A lone tyrosine stands out on the patch we are looking at, set among strands that mix hydrophobic side chains with histidines and acids. The patch belongs to our target, a glyoxalase/bleomycin resistance protein/dioxygenase from Thermomicrobia, and its partner is a helical minibinder of 65 residues.

Here is the target: MATIQPILHVPDVDATLRYYRDVLDFTVDYVLPDETGRTIHAELNWRGADLMLAPTDTLSPVARSLLGAGVILYLTDPNGDIDTFYECVRERGAQIVDPIKTQEWGHRTFTVSDPDGYRLMFAAPVQEPGPSVVAD

And here is the starting binder: SDAEEDRASALFIALPIAFRREERARMRENDGAPAAQREIQAEFWAELKEFRASRGKVLPKFLKR

Predicted starting complex, target first:
């Protein structure tokens, strides 16, 4: 099966990985420093979804001013619930650009903007009422 | 310049990704020992230093695997 691992260009990979870990509950699965100790590649994971981080060193000043433009990372936990996660993220000071709500396609979602302008939309399916026949 | 941008892109995108694949395979051969990771990363930096010194003409050996 094909998979996707987005690579986010960020000006400070070390600062970004700490933000994703501490505010957004990502795990930091791998860090590759350069010879001076600066991180030049990182791999993050949120409930099975992978992200990679790379520096902006190769980007023009215009491109650096447009980080995140035109992209939303839609992160779905098909078996989870995100309402408690939303409250934790909000209390930790994330910039909420769309508060949590039920979308017409059956997901609970909310959207944050990270410090560099990347938009992450967290989602989980609305839990249907349990079956009337419950084999508890 | 375009050549400098290509070298920087190789440094920050292609080479770390390719190296990570090689490092993962070699860590399995060493049962995940942490000391082996530092040695493997040191080899990466030595090969990357030669890549930079040659202005991208000498490719790191881990790309040949």
């Amino acid at each position: 099966m094909a998979t996707i691992q987005p690579i986010l260009h960020v000006p400070d990979v070390d600062a970004t990985l700490r933000y994703y870990r501490d505010v957004l509950d990502f795990t930091v699965d791998y860090v590759l420093p350069d010879e001076t100790g600066r991180t030049i590649h990182a791999e993050l994971n949120w409930r099975g979804a992978d992200l990679m981080l790379a520096p902006t060193d190769t980007l023009s000043p215009v491109a650096r001013s447009l980080l995140g433009a035109g992209v939303i990372l839609y992160l779905t936990d098909p078996n989870g619930d995100i309402d408690t996660f939303y409250e934790c993220v909000r209390e930790r000071g994330a910039q909420i650009v769309d508060p949590i709500k039920t979308q017409e396609w059956g997901h609970r979602t909310f959207t944050v903007s990270d410090p560099d302008g990347y938009r992450l939309m967290f989602a989980a399916p609305v839990q249907e009422p349990g079956p009337s026949v419950v084999a508890d | 310049s375009d050549a400098e941008e290509d070298r920087a892109s190789a440094l920050f995108i292609a080479l770390p990704i390719a190296f990570r694949r090689e490092e993962r395979a070699r860590m399995r051969e060493n049962d995940g020992a942490p000391a082996a990771q530092r040695e493997i990363q040191a080899e990466f930096w030595a090969e990357l230093k030669e890549f930079r010194a040659s202005r991208g003409k000498v490719l790191p050996k881990f790309l040949k695997r």

Nothing here is measured in a lab: every structure and every outcome is a computed prediction. Each mutant is made from the running best and compared with it, beginning with the starting binder.

The first mutant is L11M, in helix 1. The starting binder has no reliable placement on the target, so we can't say what its L11 touches. The L11M variant comes out with no gain and no loss in predicted binding. The methionine makes no lasting contact with the target, which may be why the swap matters so little.

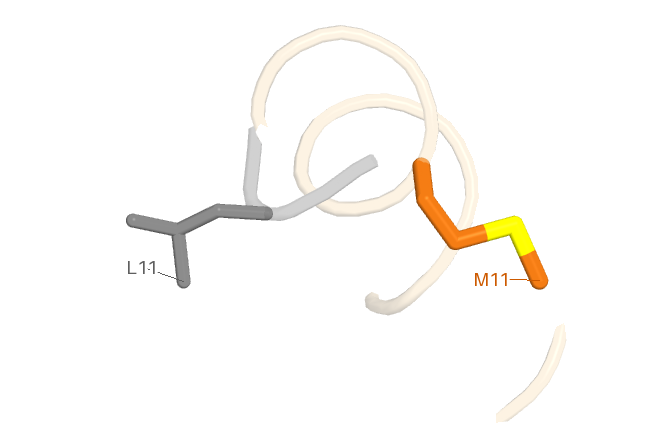
L11M, with the old binder laid onto the new pose, the old side chain in gray and the new in orange; target residues, blue in close-ups, are too distant to be drawn here. Each close-up shows one of several predicted models, with close polar atoms joined by dashes; the discussion ignores those that don't recur across predictions.

I17S/R20P changes two helix 1 residues whose partners are likewise unknown. I'd call it a loser for predicted binding. The mutant doesn't settle on the target either. Proline tends to disrupt helices, a plausible cause, but its effect can't be separated from the serine's.

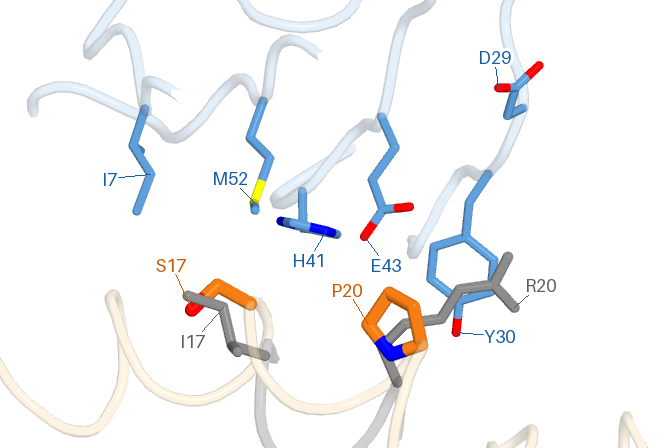
I17S/R20P, with target residues including I7, Y30, H41 and E43.

P16K/I17N puts two polar residues into helix 1, again with no starting contacts to go on. Introducing the pair leaves predicted affinity about unchanged. The new K16 lies against target H41 and forms a salt bridge with target E43, while the binder's N17 finds no regular partner. An appealing salt bridge evidently doesn't guarantee a better design.

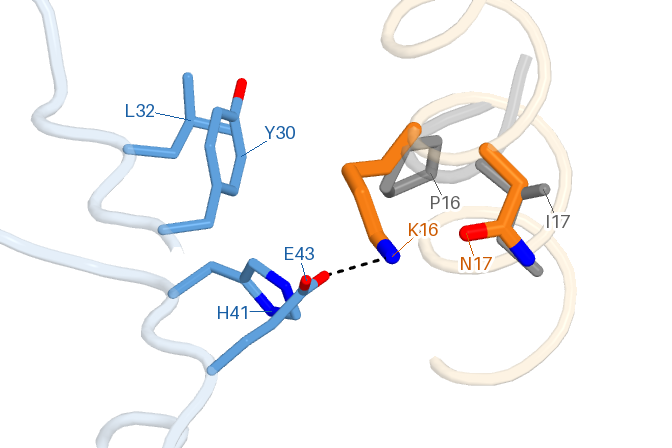
P16K/I17N, with the old binder laid onto the new pose, beside target Y30, L32, H41 and E43.

E23V/Q41L makes one polar residue in each helix hydrophobic, neither with a known contact. Set against the running best, its predicted binding is judged worse. Its placement stays uncertain, so contacts offer no explanation.

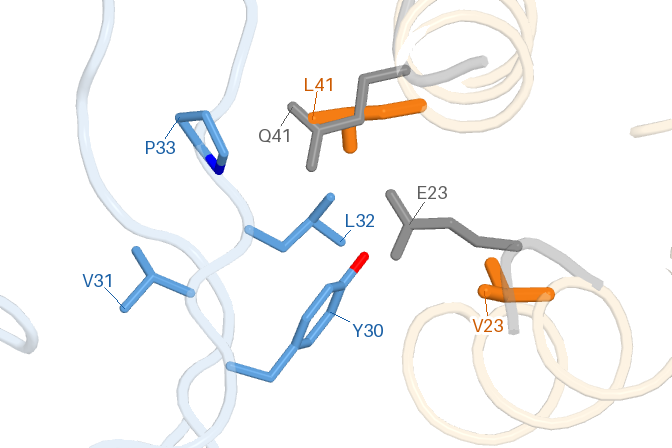
E23V/Q41L, with target Y30, V31, L32 and P33.

Q37I/W45I puts two isoleucines into helix 2, where the original contacts are also unresolved. Relative to the running best, it does not appreciably alter the modelled association. There is still no dependable pose, so this says little about what the tryptophan might do in a well-seated binder.

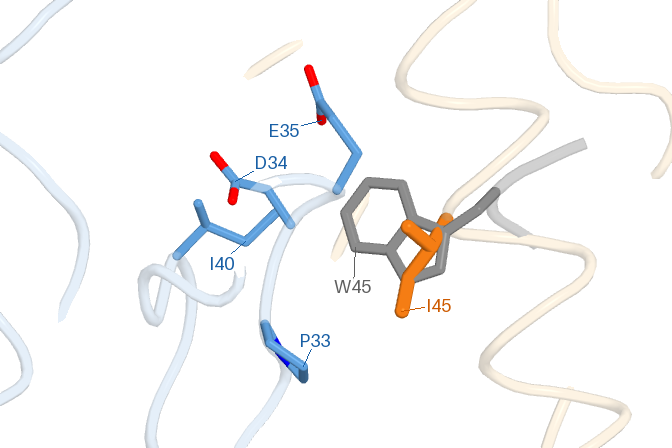
W45I, with target P33, D34, E35 and I40.

I13R/F19P replaces two hydrophobic helix 1 residues of still unknown role. This variant is one to drop, as it is predicted to bind worse. No clear pose emerges. Lost hydrophobic surface or a helix bent by proline could each be responsible.

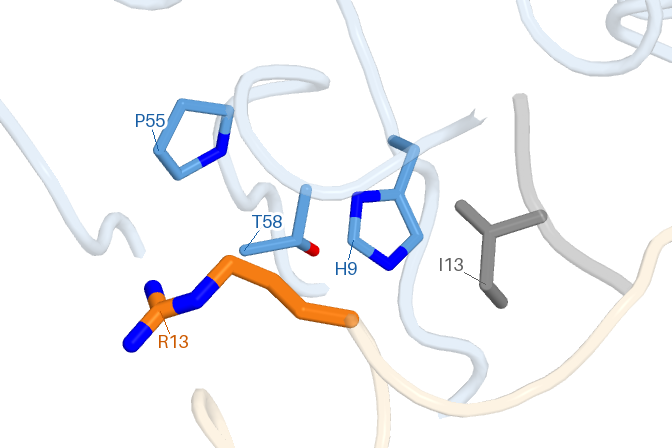
I13R, with the old binder laid onto the new pose, beside target H9, P55 and T58.

A25E/W45L adds an acid to helix 1 and shrinks the helix 2 tryptophan, with no established contacts at either position. I'd call it neutral for predicted binding. Its placement is too doubtful to interpret.

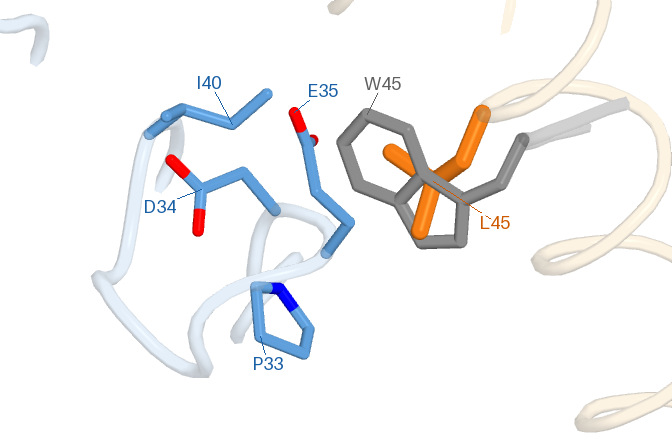
W45L, with target P33, D34, E35 and I40.

E5D shortens an acidic side chain early in helix 1, its partners unknown. Introducing it leaves computed affinity about where it was. The charge is preserved and the pose remains unsettled. The starting binder is still the running best.

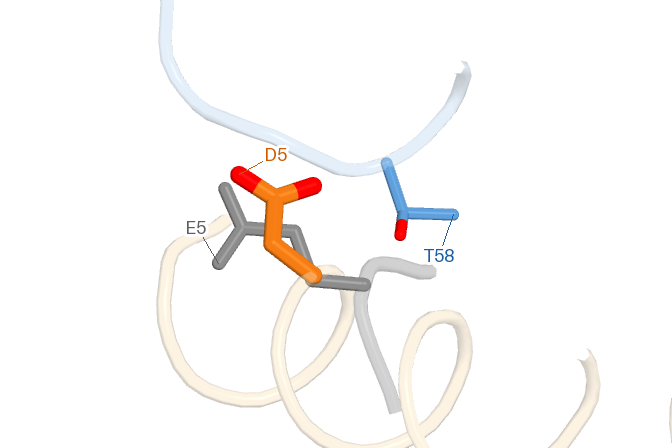
E5D, with target T58.

A8Y swaps a small helix 1 residue, with no assignable contact, for a large aromatic one. Compared with the running best, its predicted binding is judged better, and A8Y is carried forward. The tyrosine holds no steady contact with the target in this model, so direct contacts don't explain the gain. We do now have a running best whose interface can be read.

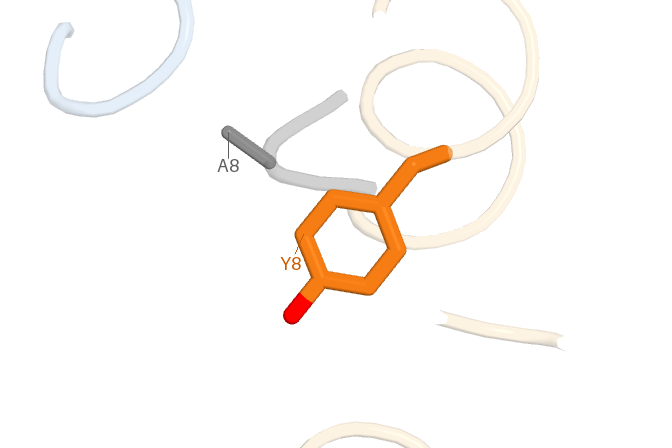
A8Y, with the old binder laid onto the new pose and no target residue near enough to draw.

E5D/Q41R pairs the shorter acid with an arginine in helix 2. Beforehand, binder E5 has no consistent partner and binder Q41 rests against target L32. Relative to the running best, the pair greatly strengthens the predicted association, and both edits are kept. The binder's D5 still has no partner, while its R41 keeps the L32 contact and adds a hydrogen bond to the backbone of target V31. Since E5D alone was neutral, albeit on the starting binder, the arginine is the likelier cause. Its long stem can lie along a leucine while its tip donates a hydrogen bond to the strand.

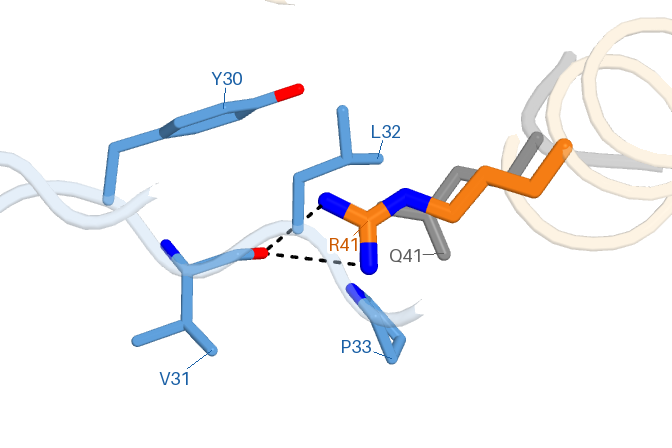
Q41R, with target Y30, V31, L32 and P33.

F19I/L48M/R52T reaches into both helices. In helix 1, F19 sits against target L32. In helix 2, L48 grazes target D34, E35 and I40, and R52 forms salt bridges with both of those loop acids. This variant is a drop, predicted to bind far worse. The new I19 still meets target L32, but the binder's M48 and T52 hold on to nothing. The lost salt bridges are the natural suspect, though no mutant tests R52T alone.

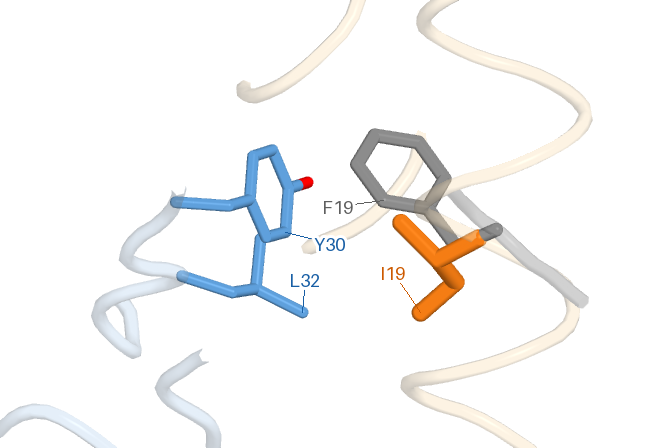
F19I, with target Y30 and L32.

F19I/R20M repeats the isoleucine in different company. Binder F19 touches target L32, while binder R20 lies on target Y30 and pairs with target E43. I'd call this one neutral for predicted binding, and the running best stays. The isoleucine keeps its L32 contact and the methionine rests on both Y30 and E43 of the target. Elsewhere, binder R24 takes over the salt bridge to E43, which may cushion the change, binder P16 leaves target L32, and binder R52 comes near the like charge of target R38. That F19I is tolerated here points to the helix 2 edits as the cause of the previous mutant's fall.

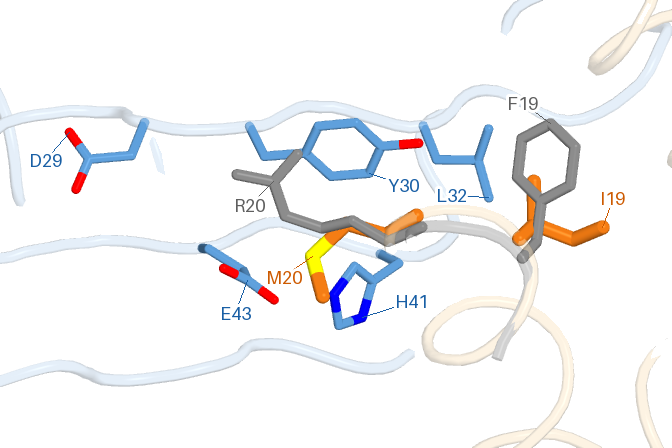
F19I/R20M, with target D29, Y30, L32, H41 and E43.

F12L/R20G/R41L alters three interface residues. Binder F12 covers target P55 and T58, binder R20 engages target Y30 and E43, and binder R41 holds target V31 and L32. Introducing the three edits decreases predicted affinity. On the target, the leucine at 12 now reaches only T58, the glycine just brushes Y30, and the leucine at 41 shifts to P33 without the backbone bond. Binder Y8 and S9 also let go of target T58. Binder R24 again steps in at target E43, apparently not enough to offset losses spread over both helices.

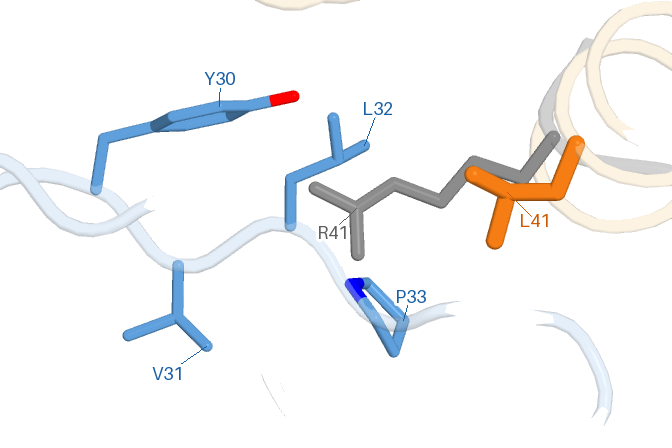
R41L, with target Y30, V31, L32 and P33.

I13H changes a single helix 1 residue that leans on target H9. Against the running best, its modelled binding is judged worse. The histidine keeps that contact and even adds a hydrogen bond to it, while binder P16 loses touch with target L32. The contacts don't fully explain the result. Perhaps burying a polar ring costs more than the bond returns, which would fit the earlier decline with I13R/F19P.

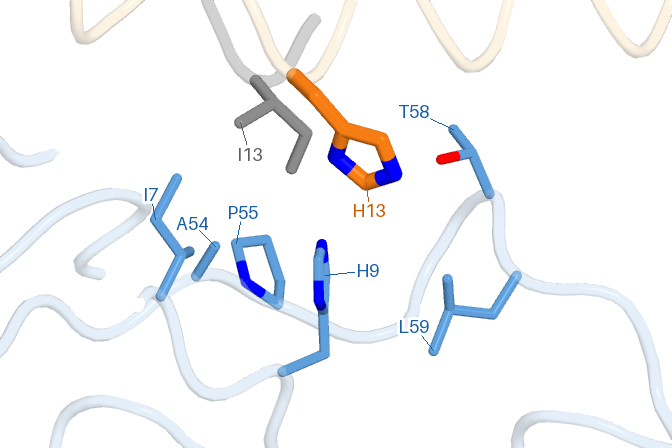
I13H, with target residues including I7, H9, P55 and T58.

R41W puts a bulky ring in place of the arginine that lies on target L32 and bonds to the backbone of target V31. Relative to the running best, it weakens the predicted association. The tryptophan sits against target L32 and P33, but the hydrogen bond is gone. Hydrophobic contact alone seems a poor substitute here.

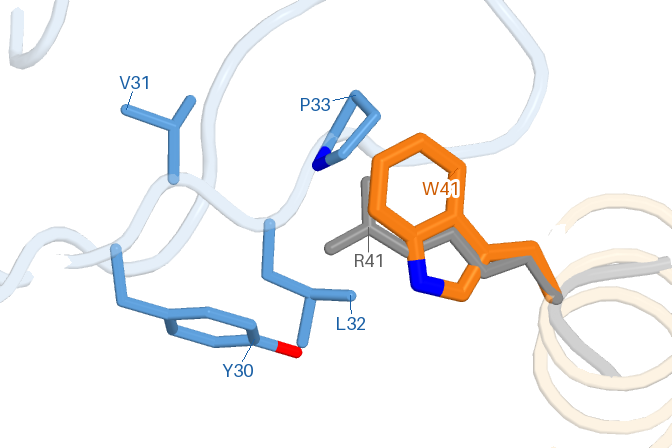
R41W, with target Y30, V31, L32 and P33.

S9A/P16M/K49R edits two positions in helix 1 and one in helix 2. Binder S9 hydrogen-bonds to target T58, binder P16 touches target L32 and H41, and binder K49 has no stable partner. This variant is a keeper, predicted to bind far better, and all three edits go forward. The alanine nestles against target T58, the methionine spans target I40 and H41, and the arginine forms a salt bridge with target E35, which binder R52 gives up. Binder D5 and F12 pick up target S60 and I40, respectively, while binder I13 and I17 lose target H9 and M52. Removing a mid-helix proline may steady helix 1, and giving each loop acid its own arginine may help too, but the credit can't be divided.

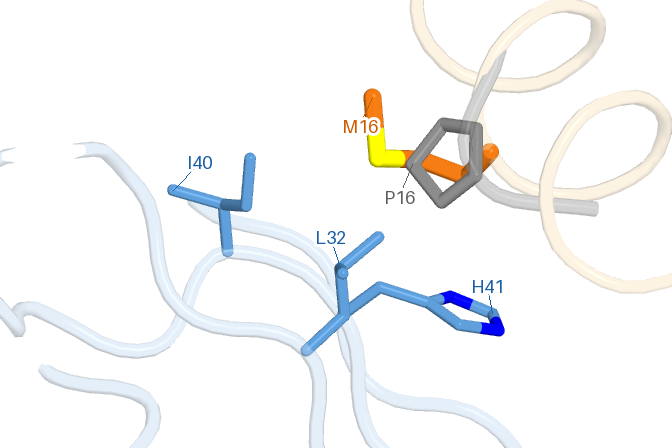
P16M, with target L32, I40 and H41.

A9G removes the methyl group that rests on target T58. I'd call it neutral for predicted binding, so the alanine stays. The glycine only skims that threonine, and binder D5 loses target S60. Neither contact appears to carry much weight.

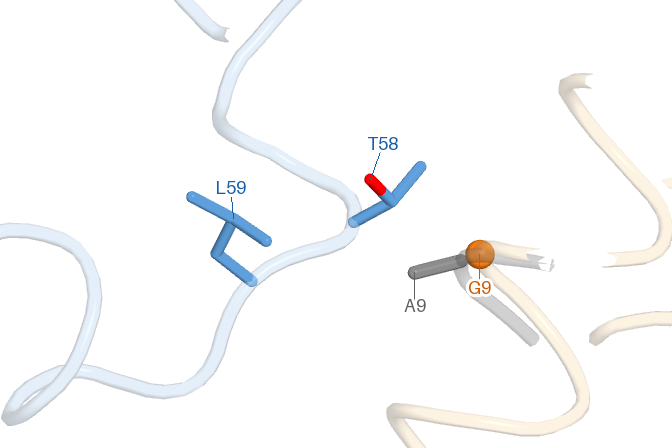
A9G, with target T58 and L59.

R41K keeps the positive charge of the arginine that grips target L32 and the V31 backbone. Introducing it decreases computed affinity. The lysine makes neither contact and only just reaches target P33. Charge alone therefore seems insufficient. Together with the tryptophan and leucine variants, this suggests that the position depends on arginine's reach and its hydrogen-bonding guanidinium group.

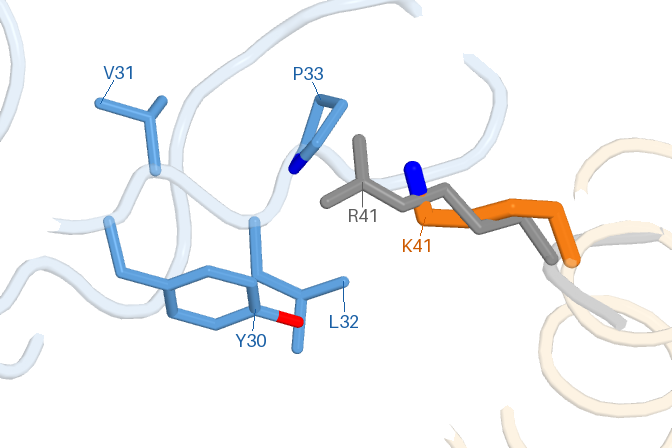
R41K, with target Y30, V31, L32 and P33.

Y8E/A9S/W45L changes two helix 1 residues that sit on target T58, plus the helix 2 tryptophan, which bonds to the backbone of target P33 and lies across target D34 and E35. Weighed against the running best, its predicted binding is judged far worse. Both new helix 1 residues still touch the threonine, the serine with a hydrogen bond. The leucine stays on the acidic loop but cannot make the backbone bond. Binder R41 gains a hydrogen bond to target Y30, yet binder F12, F44 and R52 lose target T58, I40 and D34, respectively. W45L was part of a neutral mutant before the binder had a settled pose, so the tryptophan may matter only once it is seated. Replacing the helpful tyrosine with an acid, near an already acidic site, could also be to blame.

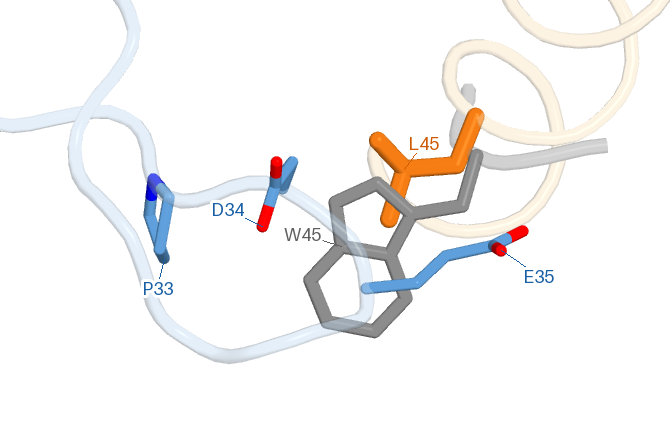
W45L, with target P33, D34 and E35.

The best design overall is the starting binder with E5D/A8Y/S9A/P16M/Q41R/K49R. It is predicted to bind far better than the start, and its interface is modelled with confidence.

Here is its sequence: SDAEDDRYAALFIALMIAFRREERARMRENDGAPAAQREIRAEFWAELREFRASRGKVLPKFLKR

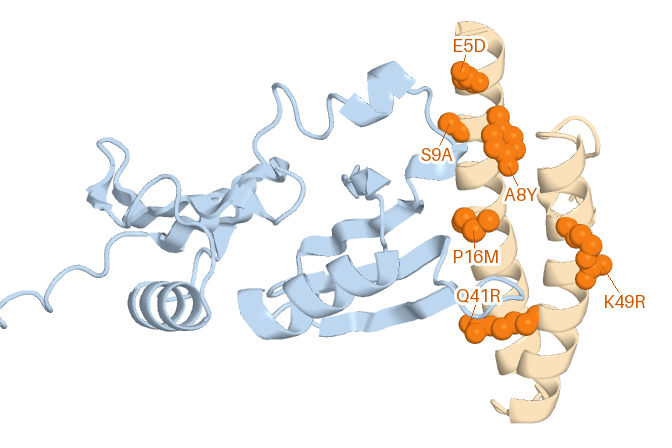
The whole final complex, with the target in pale blue, the binder in pale orange and the side chains that differ from the start as orange spheres.

So what does this target want? On helix 2, the predictions most clearly favor arginine at binder position 41, lying on target L32 and bonding to the V31 backbone. They also favor a design that holds the target's acidic loop, with tryptophan at binder position 45 bonding to the P33 backbone and arginines at 49 and 52 meeting E35 and D34, although that evidence comes from combined edits.

On helix 1, the predictions favor a largely hydrophobic face. Tyrosine beats alanine at position 8, and isoleucine beats histidine at 13. Phenylalanine at 12, over target I40, P55 and T58, and methionine at 16, over target I40 and H41, have support only from combined edits. There is some slack: position 9 accepts alanine or glycine, and 19 and 20 accept isoleucine and methionine together, with a nearby arginine covering target E43.

The predictions argue against lysine or a hydrophobic side chain at binder position 41, polar residues at 13, and stripping away the partners of the acidic loop. More tentatively, they favor keeping proline out of helix 1.